The target is a cupin from Geodermatophilaceae.

Target sequence: MDDRGPVNLDELATELLADAAMQNALRAAHTLPHPVDGLRQTVIALIRNQDLAEHESPGPATLLVLRGRVRLVAGEQTEVLAAHQISPIPNRRHSLHADEDSVVLLSVAIPQRAPTGTR

Starting minibinder: MIEEIKEIFESASPEDADEAFQKALRILDEELDEAEARGEDTEEEYNRLFSIMIGLFLQLLFRNQ

Backbone model:
Amino acid sequence: MDDRGPVNLDELATELLADAAMQNALRAAHTLPHPVDGLRQTVIALIRNQDLAEHESPGPATLLVLRGRVRLVAGEQTEVLAAHQISPIPNRRHSLHADEDSVVLLSVAIPQRAPTGTR
Amino acid sequence: MIEEIKEIFESASPEDADEAFQKALRILDEELDEAEARGEDTEEEYNRLFSIMIGLFLQLLFRNQ
């Protein structure tokens, strides 16, 4: 039960930022344990000016900022997100940039498996 | 199958992460299609393996270039 009990995101964010500062890449992540299949949640710390490379989301997703300020960049569009803001992740290639030391919560829904004929 | 999927992500570069994910997904879908053809229920395995793939995908995106 303790491994699957509530997680204090504020405490985790503080720990992850300390971890990220010690990493060569200046990034750290922690995947939250979940009792419910179909949803994967990961807390990500990015030190100022670090990026998450351009990619498409593997499923429907949201990004919640716990600390700091980040930019979601998709093509010519940039959405700035500050602490306590949440936004859907665009369904197109995007990157993430940290304007300052930041911690975000990435929630990704696992898409339903497409029928064989549609893949 | 999980070993093949891990190798795909381990051998890829971050700029090729989307391609790596799609390649791994094709392997997963093919294996589960065969299991379904045998009458097996694949929902739990699909969710578990897809979740692992998301983790490997994120680790790849983090990897220092």
């Amino acid at each position: 039960m303790d491994d699957r009990g509530p997680v204090n995101l504020d405490e985790l964010a503080t720990e992850l930022l300390a971890d990220a500062a010690m990493q060569n890449a200046l990034r750290a992540a922690h995947t939250l344990p979940h009792p419910v299949d179909g949803l994967r949640q990961t807390v990500i710390a990015l030190i100022r000016n670090q990026d998450l490379a351009e990619h498409e989301s593997p499923g429907p997703a949201t990004l919640l900022v716990l600390r700091g300020r980040v930019r979601l960049v998709a093509g010519e569009q940039t959405e700035v997100l500050a602490a306590h803001q949440i936004s859907p992740i665009p369904n197109r290639r995007h990157s993430l940039h940290a304007d300052e030391d930041s911690v975000v919560l990435l929630s990704v829904a696992i898409p339903q498996r497409a029928p064989t004929g549609t893949r | 199958m999980i070993e093949e999927i891990k190798e795909i992500f381990e051998s890829a570069s971050p700029e090729d992460a989307d391609e790596a994910f799609q390649k791994a997904l094709r392997i997963l879908d093919e294996e589960l299609d065969e299991a379904e053809a045998r009458g097996e229920d694949t929902e739990e395995e699909y969710n578990r393996l897809f979740s692992i793939m998301i983790g490997l995908f994120l680790q790849l995106l983090f990897r220092n270039q």

All structures and binding outcomes here come from evaluating computer-modelled complexes, and none is measured.

Trial 1 makes the binder substitutions F50Y and S51G, and outperforms the starting design in silico. Y50, on helix 3, still lies against target I110 and P111, but trades packing on target P58 for a hydrogen bond to its backbone. G51 gives up a backbone hydrogen bond to target R40. Tyrosine's hydroxyl may help, though neither change is tested alone. This design becomes the baseline.

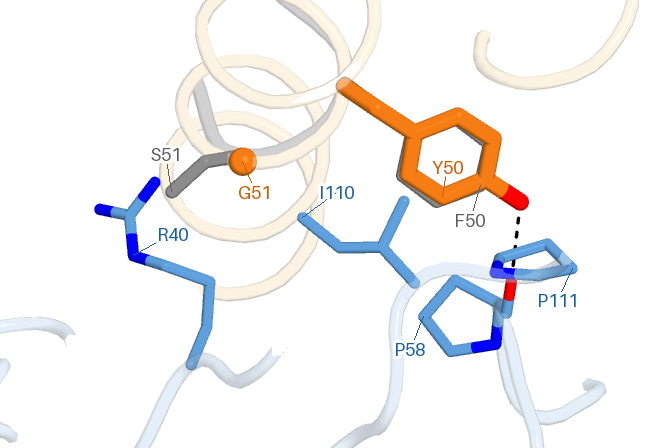
F50Y and S51G by target R40, P58, I110 and P111, with old side chains gray, new ones orange and target residues blue. Only one of the repeated predictions is pictured each time, with dashes for its possible hydrogen bonds; the discussion ignores those that don't recur across predictions.

Trial 2, L32R with R63Q, is predicted to bind far worse. On helix 2, the leucine resting on target R113 becomes a like charge, and binder D29 loses its bonds to that arginine. Repulsion is a plausible cause, since position 63 only grazes target R27 before and after.

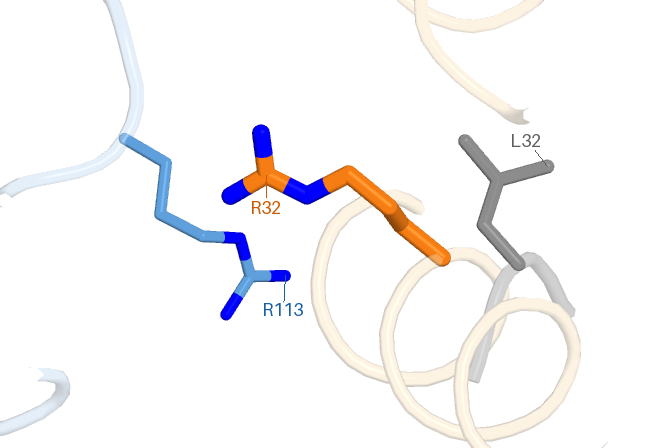
L32R beside target R113.

Trial 3 combines D33E, R48Y, Y50L and R63E, and underperforms badly in silico. The model cannot place this binder reliably, so its contacts are unknown. The substitutions alter D33, which pairs with target R113 and R119, and remove the Y50 hydroxyl, but none can be singled out.

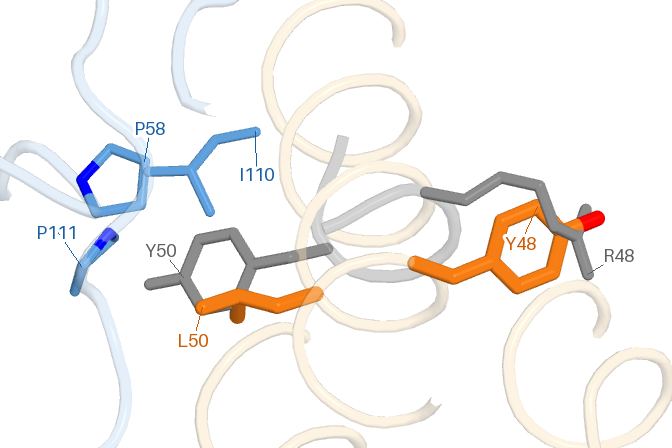
Y50L and R48Y, with target P58, I110 and P111.

With Y50R and L61I, trial 4 is predicted to bind much worse. R50 keeps the hydrogen bond to target P58 and the packing on I110 and P111, though a charged chain may suit that nonpolar patch poorly. Further along helix 3, I61 no longer reaches target L52, and binder L58 loses target T42. Either substitution could be responsible.

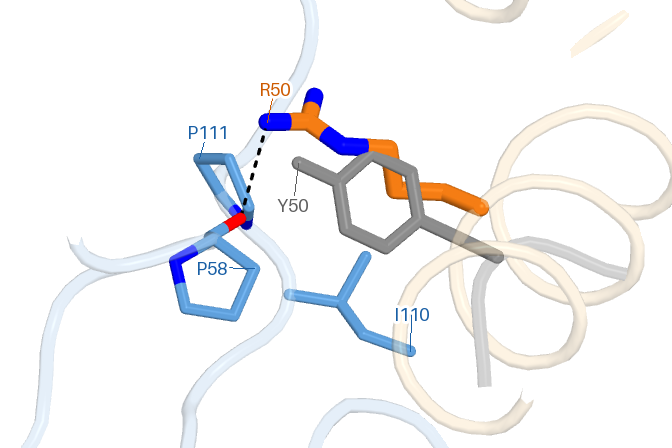
Y50R against target P58, I110 and P111.

Trial 5, F62L alone, outperforms the baseline in silico and replaces it. At the end of helix 3, leucine keeps the backbone hydrogen bond to target R27 and the contact with L52. It now packs on R27 but lets go of A28, A29 and I44. These contacts do not readily explain the gain; perhaps an aliphatic chain fits more comfortably than a rigid ring.

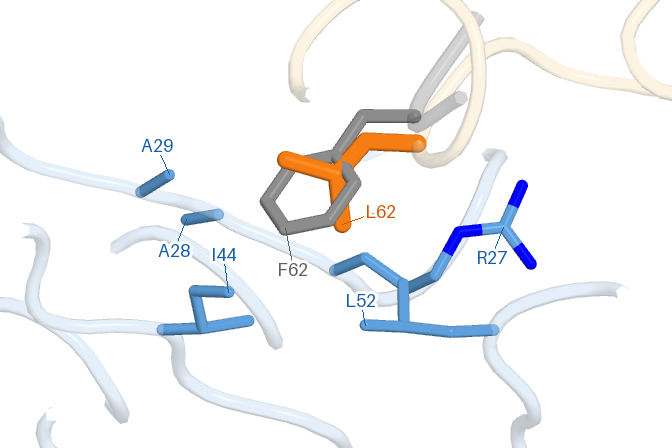
F62L among target R27, A28, A29, I44 and L52.

E36R and L58M, in trial 6, give far worse predicted binding. The charge reversal turns a salt bridge with target R113 into a likely repulsion, while binder D29 loses target R119 and binder D33 loses its hydrogen bond to target T116. M58 also keeps only target L106, dropping T42, so the charge may not be the whole story.

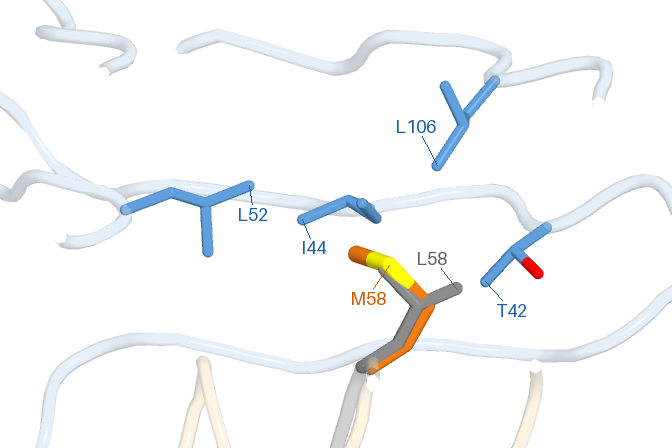
L58M near target T42, I44, L52 and L106.

Trial 7 brings E36D, Y50W, I54N and Q59K, and underperforms in silico. D36 still pairs with target R113, and K59 makes no lasting contact. W50 extends its packing to target V108 but loses the hydrogen bond to P58. Polar N54 merely brushes target R40 and P58 and leaves V108, all of which isoleucine packed against. The losses at 50 and 54 are likely suspects.

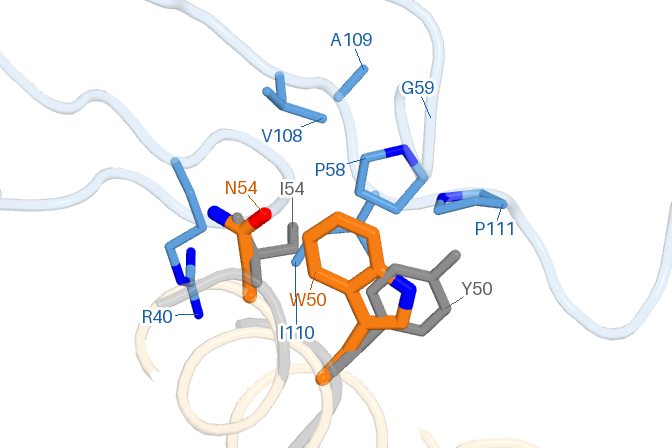
Y50W and I54N near target R40, P58, V108, I110 and P111.

Trial 8 tests D18T, which is predicted to bind about as well as the baseline and is not kept. On helix 2, threonine retains the hydrogen bond to the backbone of target E56. It sheds a salt bridge with target R93 and packing on H55, but also removes a like charge beside E56, and these effects may cancel.

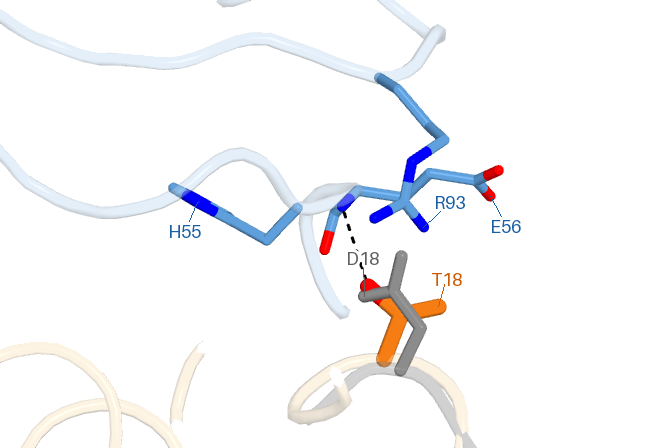
D18T beside target H55, E56 and R93.

In trial 9, D29E, E36D, R48A and Y50H together underperform by a wide margin in silico. E29 keeps the salt bridge to target R119 but loses the one to R113, which D36 still engages. A48 drops only a faint contact with target R40. H50 loses both packing and hydrogen bonding to target P58, perhaps because it is shorter than tyrosine, though its share of the decline is unknown.

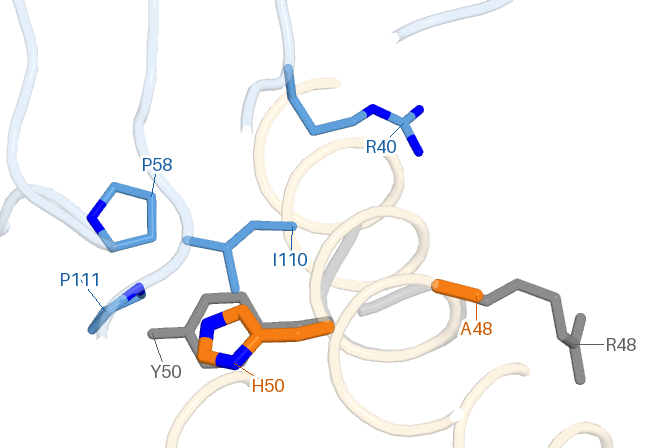
Y50H and R48A near target R40, P58, I110 and P111.

Trial 10 introduces D18S, L32Y, Y50F and F57E, and is predicted to bind far worse. No trustworthy binding arrangement emerges. Among other changes, the Y50 hydroxyl is gone and an acid replaces the ring that covered target H55 and P58, but the cause remains open.

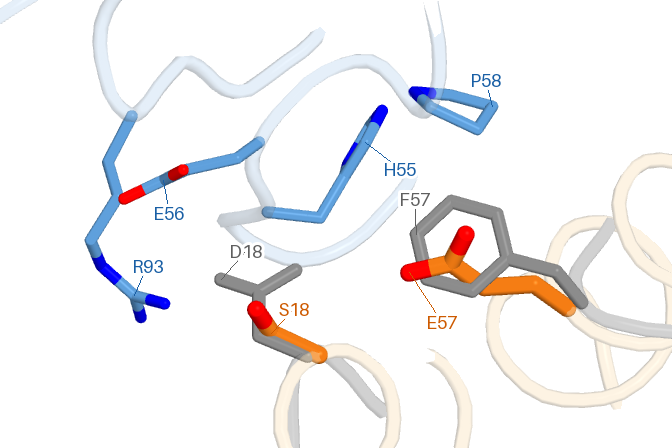
D18S and F57E laid onto the baseline's pose, with target H55, E56, P58 and R93.

Trial 11, G55D, performs on a par with the baseline in silico and is set aside. This helix 3 position had no stable contact and now forms a salt bridge with target R40, whose backbone hydrogen bond with the binder shifts from N47 to G51. The cost of stripping water from the charges may offset their attraction.

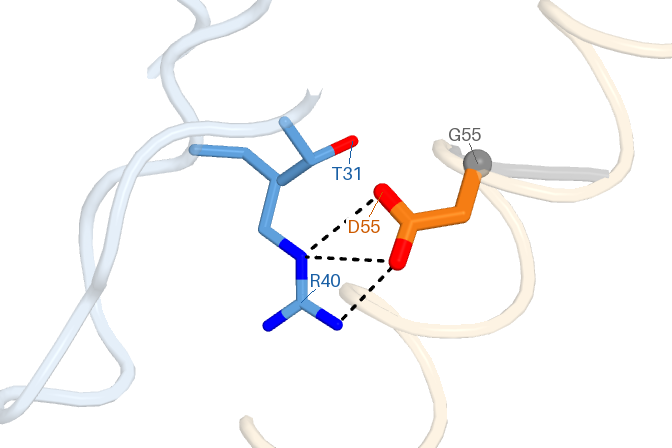
G55D near target T31 and R40.

Trial 12 combines D18T, D29E, G55D and L62M, and is predicted to bind better, making it the new baseline. Flexible M62 keeps leucine's contacts and recovers target A28, A29 and I44. D55 pairs with target R40 and also hydrogen-bonds to T31, while binder N64 gains a hydrogen bond to target R27. T18 and E29 make the same contacts as in their earlier trials. D18T and G55D were each neutral alone, so the gain may come from M62, E29 or the combination.

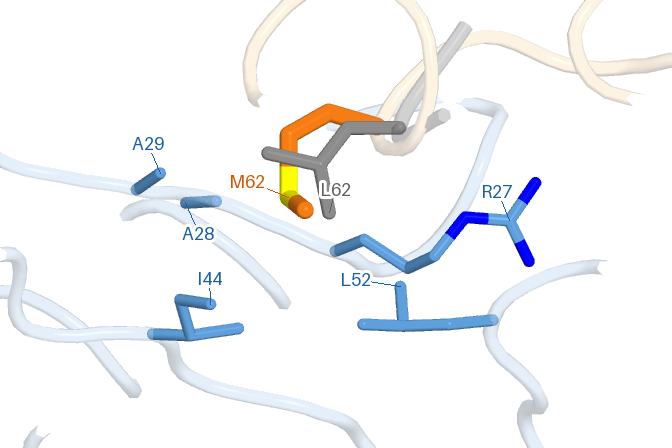
L62M among target R27, A28, A29, I44 and L52.

E36D, Y46V, F57H and R63F make up trial 13, which underperforms sharply in silico. On helix 3, V46 cannot supply tyrosine's hydrogen bond to the backbone of target P111. F63 loses a backbone hydrogen bond to target R27, and binder E29 and D33 both lose their salt bridges to target R119. D36 and H57 keep their predecessors' partners, so the lost polar contacts are a plausible explanation.

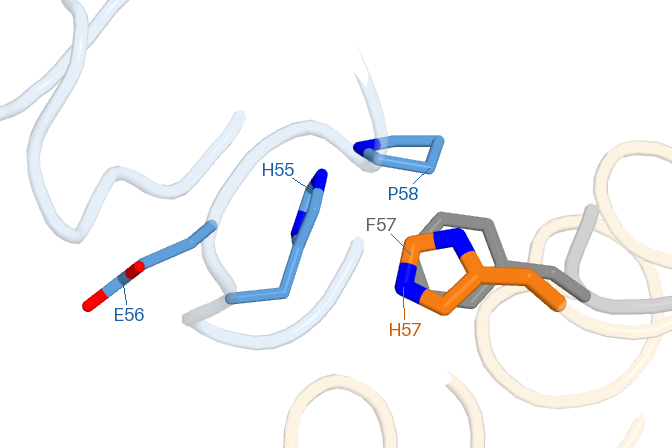
F57H beside target H55, E56 and P58.

Trial 14 makes only E29M and is predicted to bind worse. Methionine packs on target R113, but the backbone hydrogen bond to that residue disappears, along with the packing and salt bridge on R119. This suggests that an acid serves these arginines better than a nonpolar chain.

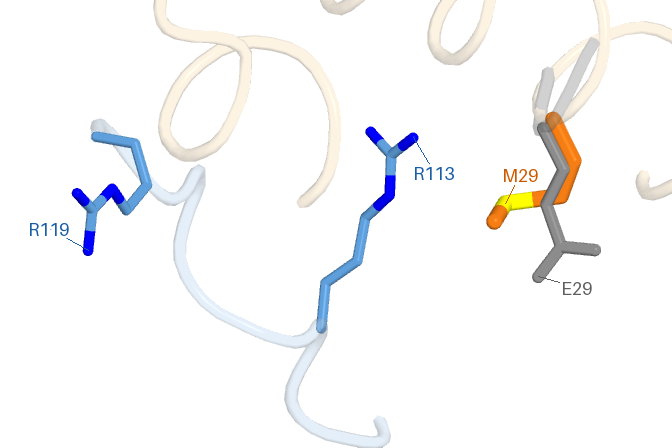
E29M beside target R113 and R119.

With N47Y and I52E, trial 15 roughly matches the baseline in silico and is not adopted. Y47 adds packing on target D37, G38 and I110, while position 52 stays at the fringe of target R40. Binder N64 loses its hydrogen bond to target R27, which may offset the added surface.

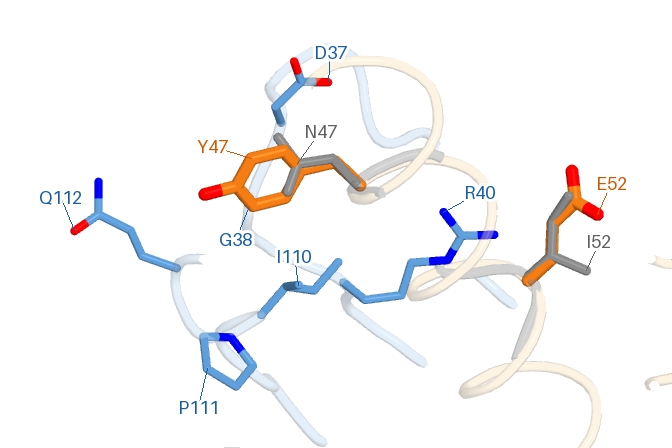
N47Y and I52E near target D37, G38, R40 and I110.

Trial 16 applies E19W, G51E, I52E and L61M, and its predicted binding is much worse. W19 forfeits a salt bridge to target R93, E52 has no lasting partner, and binder N64 again loses its hydrogen bond to target R27. Yet E51 gains a hydrogen bond to target H34 and a salt bridge to R40, and M61 reaches target L52 and A53. Crowding where glycine sat is possible, but the contacts do not settle it.

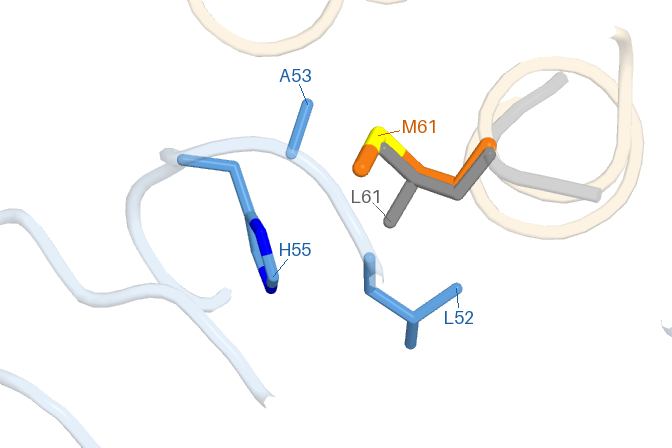
L61M against target L52, A53 and H55.

Trial 17, E15G, leaves predicted binding essentially unchanged and is not retained. This loop position only skims target A53, E54 and R93 with either residue, so its side chain probably contributes little.

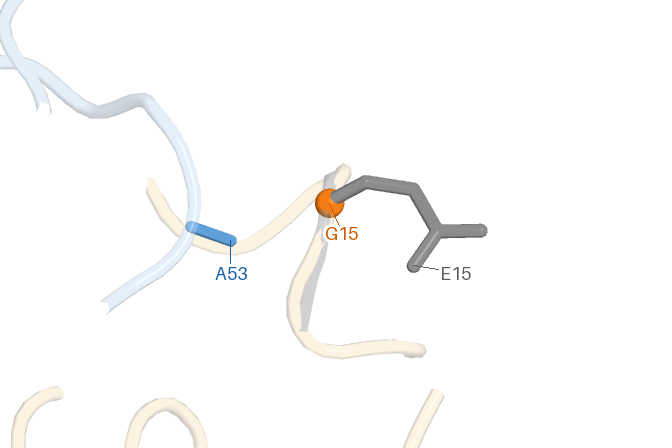
E15G near target A53.

The best design overall comes from trial 12. It carries D18T, D29E, F50Y, S51G, G55D and F62M, has a confidently modelled interface, and is predicted to bind far better than the start.

Final sequence: MIEEIKEIFESASPEDATEAFQKALRILEEELDEAEARGEDTEEEYNRLYGIMIDLFLQLLMRNQ

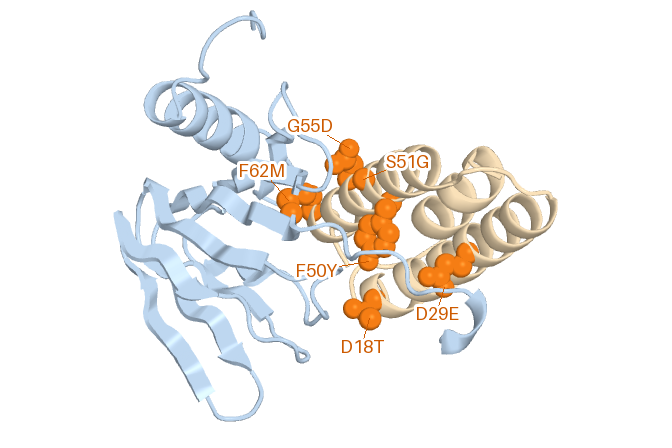
The final complex, with the target pale blue, the binder pale orange and the side chains that differ from the start as orange spheres.

The predictions favor acids at binder positions 29, 33 and 36, facing target R113 and R119, with leucine at 32 resting on R113. They also favor tyrosines at 46 and 50, which combine packing with hydrogen bonds to the backbone of target P111 and P58. Nonpolar I54, F57, L58 and L61 cover the target surface around H55, P58, L106 and V108. At 62, leucine is predicted to beat phenylalanine, and methionine features in the best design. That design also keeps glycine at 51 and E19 paired with target R93, while T18 and D55 are tolerated without helping alone.

The predictions argue against positive charge near target R113, a nonpolar residue at 29, replacing either tyrosine, and polar residues at 54 or 57. Most of these warnings rest on combined substitutions, and only the one at 29 is tested alone. Extra contacts, by themselves, do not reliably improve predicted binding to this target.